# Reading a nanobody's interface with a PhnB protein

A tryptophan set in a helix is the most distinctive residue of this site, which also holds tyrosines, methionines and charged side chains. The target is a PhnB protein from Rhodobacterales, annotated as a putative DNA-binding 3-demethylubiquinone-9 3-methyltransferase domain protein.

Target: MSIHPYIHFQDGRCREAMAFYAEVLGGTDLMLSRYAELPESPEAWKGSDRIMHARMRVGDGMLMGADDAPGAAGEPQQSVSIMHAPRDAEAGRRIFDRLSEEGSIVVPYGPTSWSPGFGMLRDRFGTHWMLSTTPAAEPPAAEPSSDSVEEAEAHPT

Starting nanobody: QVQLQESGGGLVQPGGSLRLSCAASGRINSDYAASWFRQAPGKEREFVAVAIGGGIRTFYADSVQGRFTVSRDDAKNTVYLQMNSLKPEDTAVYYCAIFRLIRNGIGPGYWGQGTQVTVSA

Backbone model:
Amino acid sequence: MSIHPYIHFQDGRCREAMAFYAEVLGGTDLMLSRYAELPESPEAWKGSDRIMHARMRVGDGMLMGADDAPGAAGEPQQSVSIMHAPRDAEAGRRIFDRLSEEGSIVVPYGPTSWSPGFGMLRDRFGTHWMLSTTPAAEPPAAEPSSDSVEEAEAHPT
Amino acid sequence: QVQLQESGGGLVQPGGSLRLSCAASGRINSDYAASWFRQAPGKEREFVAVAIGGGIRTFYADSVQGRFTVSRDDAKNTVYLQMNSLKPEDTAVYYCAIFRLIRNGIGPGYWGQGTQVTVSA
């Protein structure tokens, strides 16, 4: 049994976002189909670059997405995060930094009492991410002394 | 090679209902878009409905929105069109078509031969 994210992008950004996620997360088998490619589709769909359906593999999971049909508008996602578990804290830092480019940081990436690498962000496409490296049974022993990183509360409820 | 066979067409009075079926000879899964089109006499074939992602997302022409429902049963390799509140202007030959979603686009489509729907008092 599995659950897979299906992201509804705003402003026609599905292709750009999915290609970015494939690069950053190491996704494979990216498949993209435009509304305009459906033969004999509605006239309003012709000439549009909007993505009717996209999917790719990320590790053992699947990430999917789409744009709204041409001429339609949807609503941004709210109150949900996609959690990604990088293989280690350094990989997580690289992924976090890339995803946060032109986005906003909610919880700065860093070690916590339960994870050697945790952070939360909203990327430039409006997708909410939570990165948490596992296992967190034994957190990093120490951090560099001069860093002013505040321990962020990492247990949203 | 996938072959499609529509059934369920016929003559029906205005306000009536029909259910079209489209049996596919090959496996259908979430990598296929399943569509219905129709062609009235003297008119170009027009889009009616599509179901993608195994039926997760569906879209309809404005003229049928709220009256028609496309669905699919991938375990049975069958696509359905439930047509309610039929009007004379729904009279047409209805075609089932499937399109495989491929790495960077949509592959060639497979089309049925069509089934006649006539809505007449």
């Amino acid at each position: 049994m599995s659950i897979h994210p299906y992201i509804h992008f705003q402003d026609g950004r599905c292709r750009e976002a999915m290609a970015f996620y494939a690069e950053v997360l190491g996704g494979t088998d990216l498949m993209l189909s435009r509304y305009a490619e459906l033969p004999e589709s509605p006239e309003a769909w012709k000439g549009s670059d909007r993505i009717m359906h996209a999917r790719m593999r990320v590790g053992d999971g699947m990430l999917m997405g789409a744009d709204d049909a041409p001429g339609a508008a949807g609503e941004p996602q709210q109150s949900v995060s996609i959690m990604h578990a990088p293989r280690d804290a350094e990989a997580g830092r690289r992924i976090f930094d890339r995803l946060s480019e032109e986005g906003s940081i909610v919880v700065p990436y860093g070690p916590t009492s339960w994870s050697p690498g945790f952070g939360m962000l909203r990327d430039r496409f409006g997708t909410h991410w939570m990165l948490s490296t596992t296992p967190a049974a034994e957190p990093p022993a120490a951090e560099p002394s001069s860093d002013s990183v505040e321990e962020a509360e990492a247990h949203p409820t | 090679q996938v072959q499609l066979q529509e059934s369920g067409g016929g003559l029906v009075q205005p306000g009536g209902s029909l259910r079209l079926s489209c049996a596919a000879s090959g496996r259908i899964n979430s990598d296929y878009a399943a569509s219905w089109f129709r062609q009235a006499p003297g008119k170009e074939r027009e889009f009616v409905a599509v179901a993608i992602g195994g039926g997760i997302r569906t879209f309809y022409a404005d003229s049928v929105q709220g009256r028609f429902t496309v669905s699919r049963d991938d375990a049975k390799n069958t696509v359905y069109l439930q047509m309610n509140s039929l009007k004379p202007e729904d009279t047409a030959v209805y075609y089932c078509a499937i399109f495989r979603l491929i790495r960077n686009g949509i592959g060639p489509g497979y089309w049925g031969q069509g089934t006649q729907v006539t809505v007449s008092a």

All structures and binding outcomes here are predicted from a computer model and its score, not measured. Numbering is sequential along each chain. Every trial makes its swaps in the binder and is compared with the best design so far.

## 1. What does Asp31→Asn + Arg57→Phe + Arg103→His do?

Result: It is far inferior by the score, with no reliable pose. Originally, Asp31 in CDR1 pairs with target Arg55, and Arg103 in CDR3 only grazes the target. Arg57 in CDR2 hydrogen-bonds to target Tyr35 and the backbones of Met52 and Asp67. Phenylalanine cannot make those bonds, a possible cause.

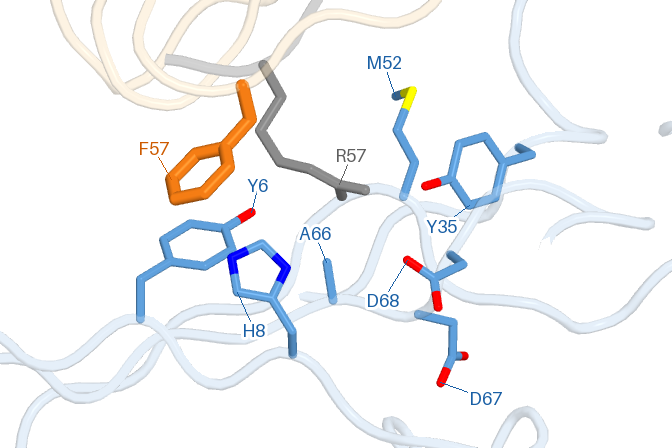
Arg57→Phe near Tyr35, Met52 and Asp67, with the old side chain gray, the new orange and target residues blue. In every panel, a dashed line is a polar contact in that particular model; a bond that most other predictions lack is treated as absent in the text.

## 2. How does Arg57→Ser + Phe99→Tyr + Asn104→Phe fare?

Result: The trio is computed to be highly unfavorable, and its placement is uncertain. In CDR3, Phe99 originally rests on target Leu38 and Pro39, while Asn104 makes little contact. Serine lacks arginine's reach, making Arg57 a suspect again.

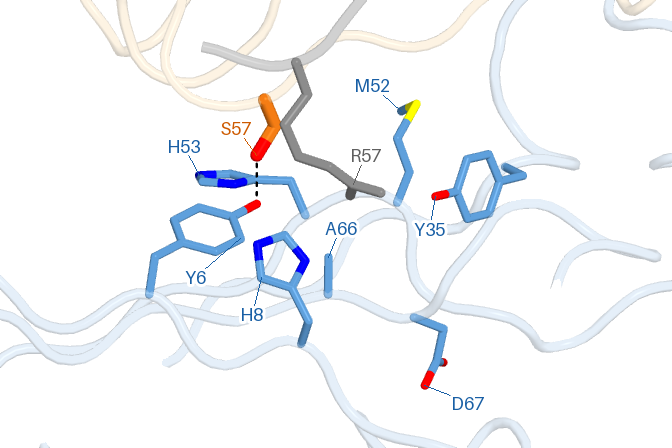
Arg57→Ser near target Tyr35, Met52 and Asp67.

## 3. What comes of Asp31→Glu + Gly53→Ala + Arg103→Asn + Ile106→Val?

Result: This design is far superior by the score, and all four swaps carry forward. Glu31 keeps the salt bridge to target Arg55, and Ala53 in CDR2 meets target Tyr6. In CDR3, Asn103 lies against target Met31 and bonds to the Leu32 backbone, while Val106 keeps target Glu37 but loses Leu38. CDR3 gains two more hydrogen bonds along this strand, suggesting a closer fit, though no single swap can be credited.

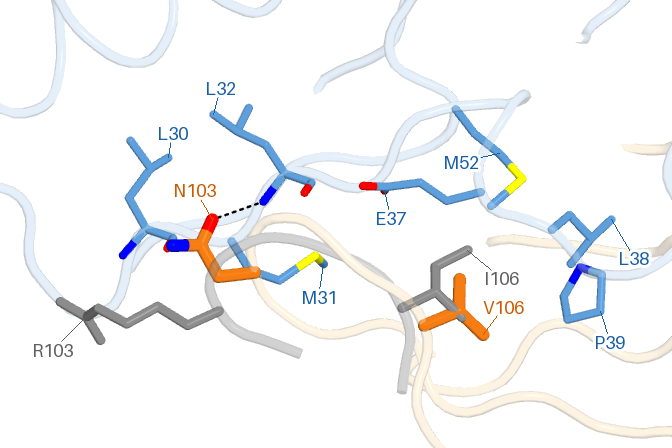
Ile106→Val and Arg103→Asn near target Met31, Leu32, Glu37 and Leu38.

## 4. What does Asn104→Asp change?

Result: The swap is computed to be favorable and is kept. Aspartate preserves the backbone bond to target Leu32 and adds salt bridges to Arg15 and Arg34. These apparently outweigh repulsion from the target's nearby Glu37.

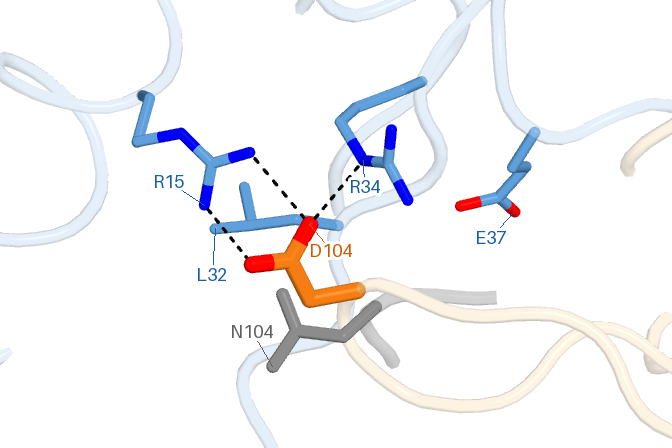
Asn104→Asp among target Arg15, Leu32, Arg34 and Glu37.

## 5. Does Gly107→Ser matter?

Result: The score rates it inferior. Neither residue at this CDR3 position steadily touches the target. Binder Ile52 and Ala53 lose target His53 while other contacts form, so any cause is probably indirect.

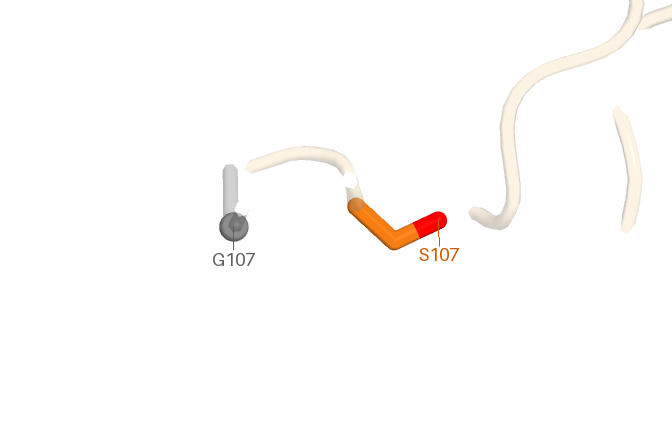
Gly107→Ser, with no target residue close enough to draw.

## 6. What happens with Ile52→Gly?

Result: The computed effect is strongly unfavorable. In CDR2, Ile52 sits against target Met52 and His53, whereas glycine makes no lasting contact. Binder Arg57 also trades two hydrogen bonds for one to target His8, suggesting that isoleucine helps position the loop.

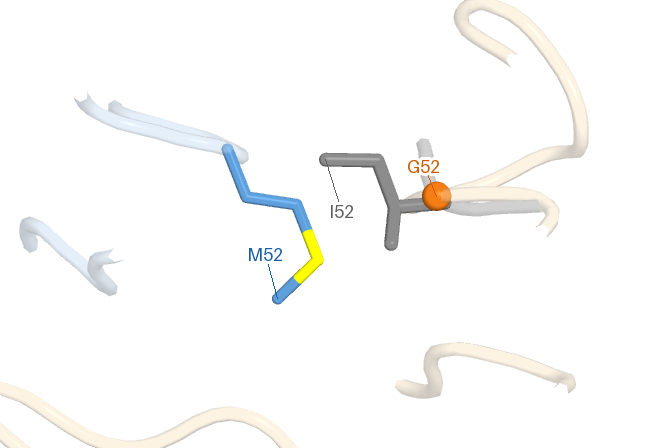
Ile52→Gly near target Met52, with the old binder laid onto the new pose.

## 7. What about Arg100→Pro + Asn103→Phe + Asp104→Asn?

Result: By the score, these CDR3 swaps are far inferior. Position 104 loses its salt bridges, and both it and 103 lose their bonds to target Leu32. Position 100 has no steady contact either way, though proline could constrain the loop.

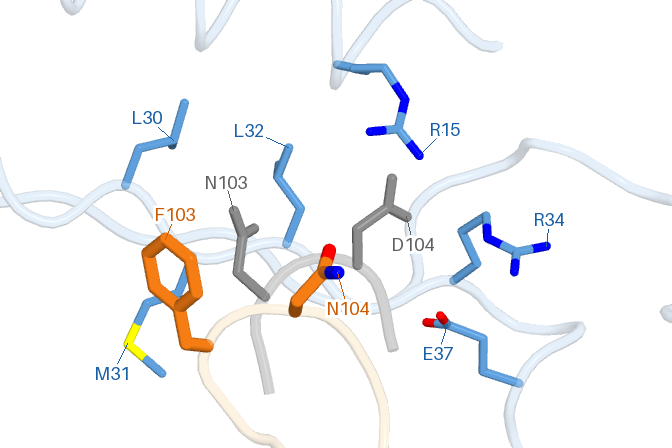
Asp104→Asn and Asn103→Phe near target Arg15, Met31, Leu32 and Arg34.

## 8. How does Ile52→Tyr compare?

Result: Tyrosine is computed to be very unfavorable. It keeps target Met52 and bonds to Tyr35, but gives up His53. Binder Arg57 loses its bonds to target Tyr35 and Met52, so the ring may be crowding its neighbor.

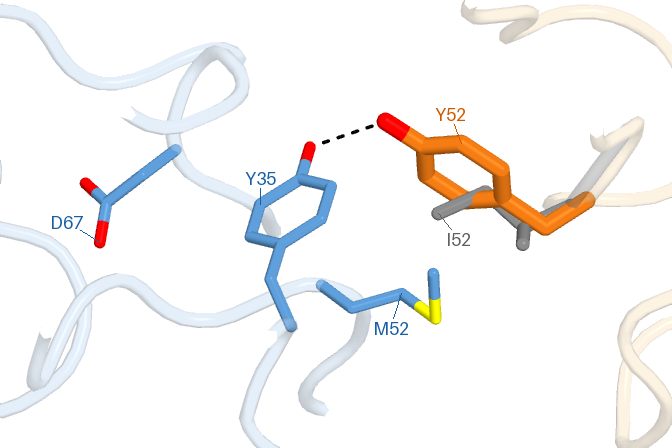
Ile52→Tyr near target Tyr35, Met52 and Asp67, with the old binder laid onto the new pose.

## 9. What follows from Ile52→Asp?

Result: This variant is inferior by a wide margin in the score. Aspartate only brushes target Tyr6 and Met52, and binder Asp104 loses target Arg34. Together, the glycine, tyrosine and aspartate variants suggest that this spot suits a medium-sized hydrophobic side chain.

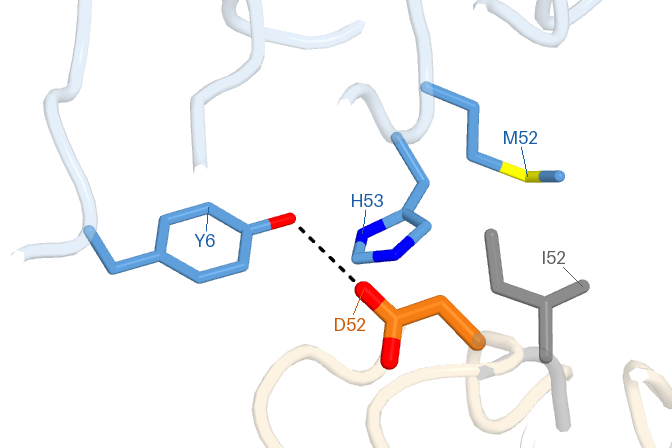
Ile52→Asp near target Tyr6, Met52 and His53.

## 10. Where does Tyr32→Asp + Ile102→Val + Asn103→Arg + Asp104→Gly lead?

Result: The set is computed to be unfavorable. Arg103 finds target Asp29, but Asn103's contacts and Asp104's salt bridges disappear, plausibly a poor trade. Position 32 in CDR1 stays clear of the target, and 102 in CDR3 remains marginal.

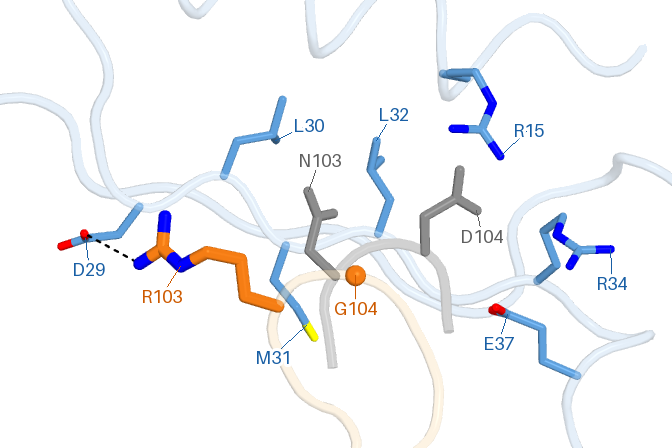
Asp104→Gly and Asn103→Arg near target Arg15, Asp29, Leu32 and Arg34.

## 11. What is the effect of Phe59→Met + Asp104→Tyr + Gly105→Tyr?

Result: The score marks it as far inferior. Phe59 in CDR2 lies against target Tyr35, Trp45 and Met52, and methionine misses the tryptophan. In CDR3, Tyr104 retains target Leu32 but forms no salt bridges, and Tyr105 loses glycine's backbone bond to target Glu37. Any of these losses could contribute.

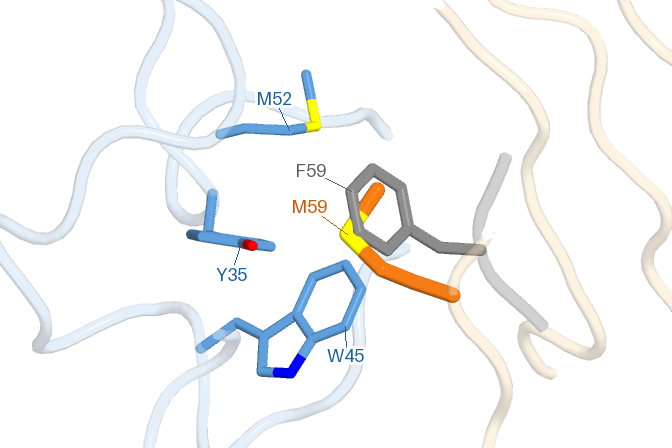
Phe59→Met near target Tyr35, Trp45 and Met52.

## 12. How does Tyr32→Asp + Gly107→Ser + Pro108→Gly turn out?

Result: The combination is superior by the score and becomes the best design so far. None of these positions steadily touches the target, although binder Glu31 gains contacts with target Met31 and Arg55. Ser107 was unfavorable alone, so replacing its proline neighbor might let CDR3 settle differently, but the contacts do not establish a cause.

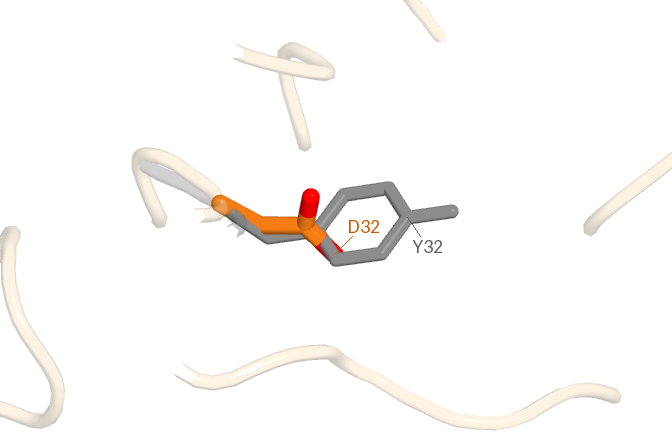
Tyr32→Asp, with no target residue close enough to draw.

## 13. What does Phe59→Tyr + Phe99→Tyr + Gly105→Asn bring?

Result: It is computed to be strongly unfavorable. Tyr59 bonds to target Tyr35 but leaves Met52, and binder Arg57 loses its bond to that methionine's backbone. Tyr99 and Asn105 preserve their contacts with target Pro39 and Glu37. A disturbed CDR2 is one possible explanation.

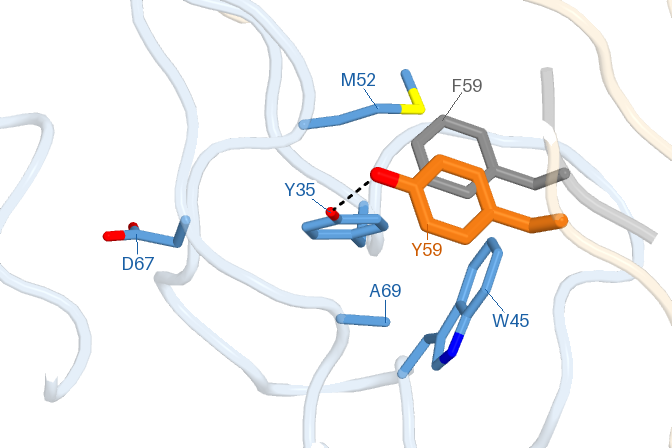
Phe59→Tyr near target Tyr35, Trp45 and Met52.

## 14. How does Phe59→Leu + Leu101→Tyr + Asp104→Glu + Gly105→Phe perform?

Result: It is about level by the score and is not adopted. Leu59 keeps all of phenylalanine's partners, and Glu104 keeps its salt bridge to target Arg15 but not Arg34. In CDR3, Tyr101 turns glancing contacts into packing on target Ser33, Glu37 and Met52, while Phe105 trades a bond to Glu37 for packing. Gains and losses may cancel.

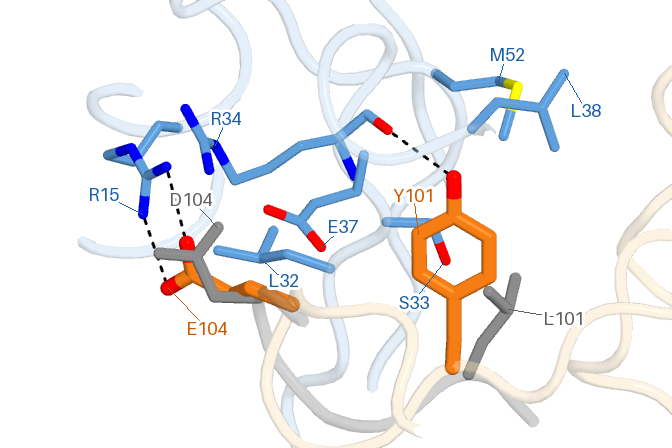
Asp104→Glu and Leu101→Tyr near target Arg15, Ser33, Arg34 and Glu37.

## 15. What happens with Ile52→Gln + Phe59→Ile + Asp104→Asn?

Result: The swaps are computed to be highly unfavorable and yield no dependable pose. Position 52 turns polar, 59 loses its ring and 104 loses its charge. Earlier single swaps point toward 52 and 104 as likely causes.

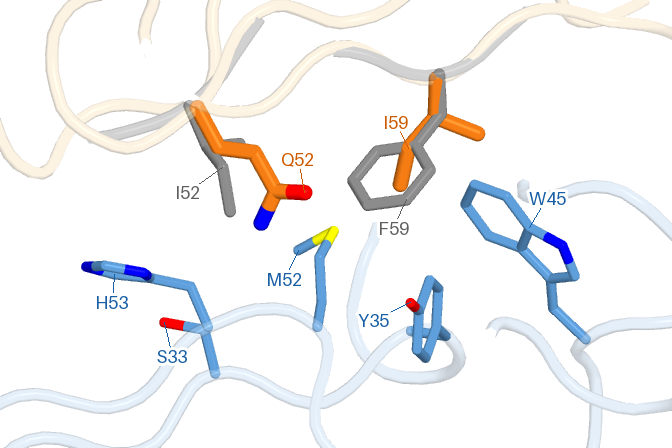
Phe59→Ile and Ile52→Gln near target Tyr35, Trp45, Met52 and His53, with the variant laid onto the earlier pose.

## 16. What comes of Arg57→Gln + Leu101→Met + Ile102→Leu + Gly105→Met?

Result: This design is far inferior by the score. Gln57 keeps target Tyr6 and the Met52 backbone bond but loses the bonds to Tyr35 and Asp67. Met101 and Leu102 add contacts along the target's Met31–Leu38 stretch, and Met105 keeps its bond to Glu37. Losing arginine is a likely cause, though it is never tested alone.

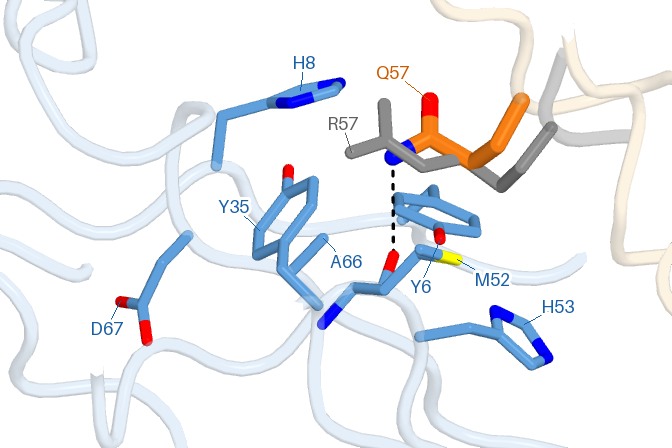
Arg57→Gln near target Tyr6, Tyr35, Met52 and Asp67.

## What does this target want from a binder?

The best design comes from trial 12 and is far superior to the start by the score, with a confidently predicted interface. It carries Asp31→Glu + Tyr32→Asp + Gly53→Ala + Arg103→Asn + Asn104→Asp + Ile106→Val + Gly107→Ser + Pro108→Gly.

Final nanobody: QVQLQESGGGLVQPGGSLRLSCAASGRINSEDAASWFRQAPGKEREFVAVAIAGGIRTFYADSVQGRFTVSRDDAKNTVYLQMNSLKPEDTAVYYCAIFRLINDGVSGGYWGQGTQVTVSA

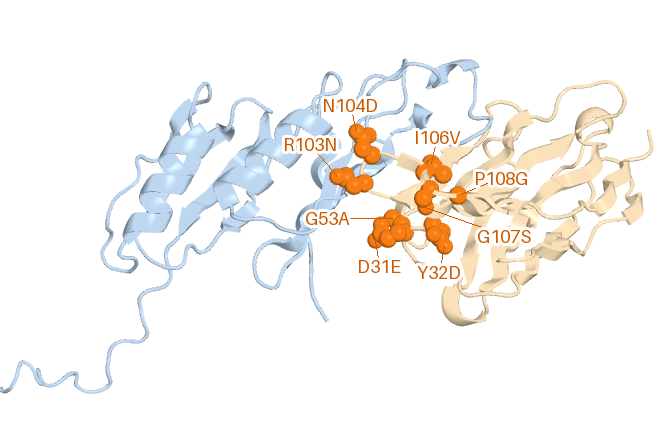
The final complex, with the target pale blue, the binder pale orange and side chains that differ from the start as orange spheres.

In CDR2, the predictions favor hydrophobic Ile52 against target Met52 and His53, and Arg57 reaching target Tyr35 and the nearby backbone. Position 59 appears to suit a nonpolar side chain spanning target Tyr35, Trp45 and Met52: phenylalanine, or possibly leucine.

In CDR3, they favor an acid at 104 facing target Arg15 and Arg34, with Asn103 bonding to the target's Leu32 backbone. Binder Glu31 and framework Arg45 pair with target Arg55 and Glu40, though their individual worth is untested.

The predictions argue against tiny, bulky aromatic or charged residues at 52, a neutral residue at 104, and Ser107 on its own. Replacing Arg57 also looks risky, although that evidence comes only from combined swaps.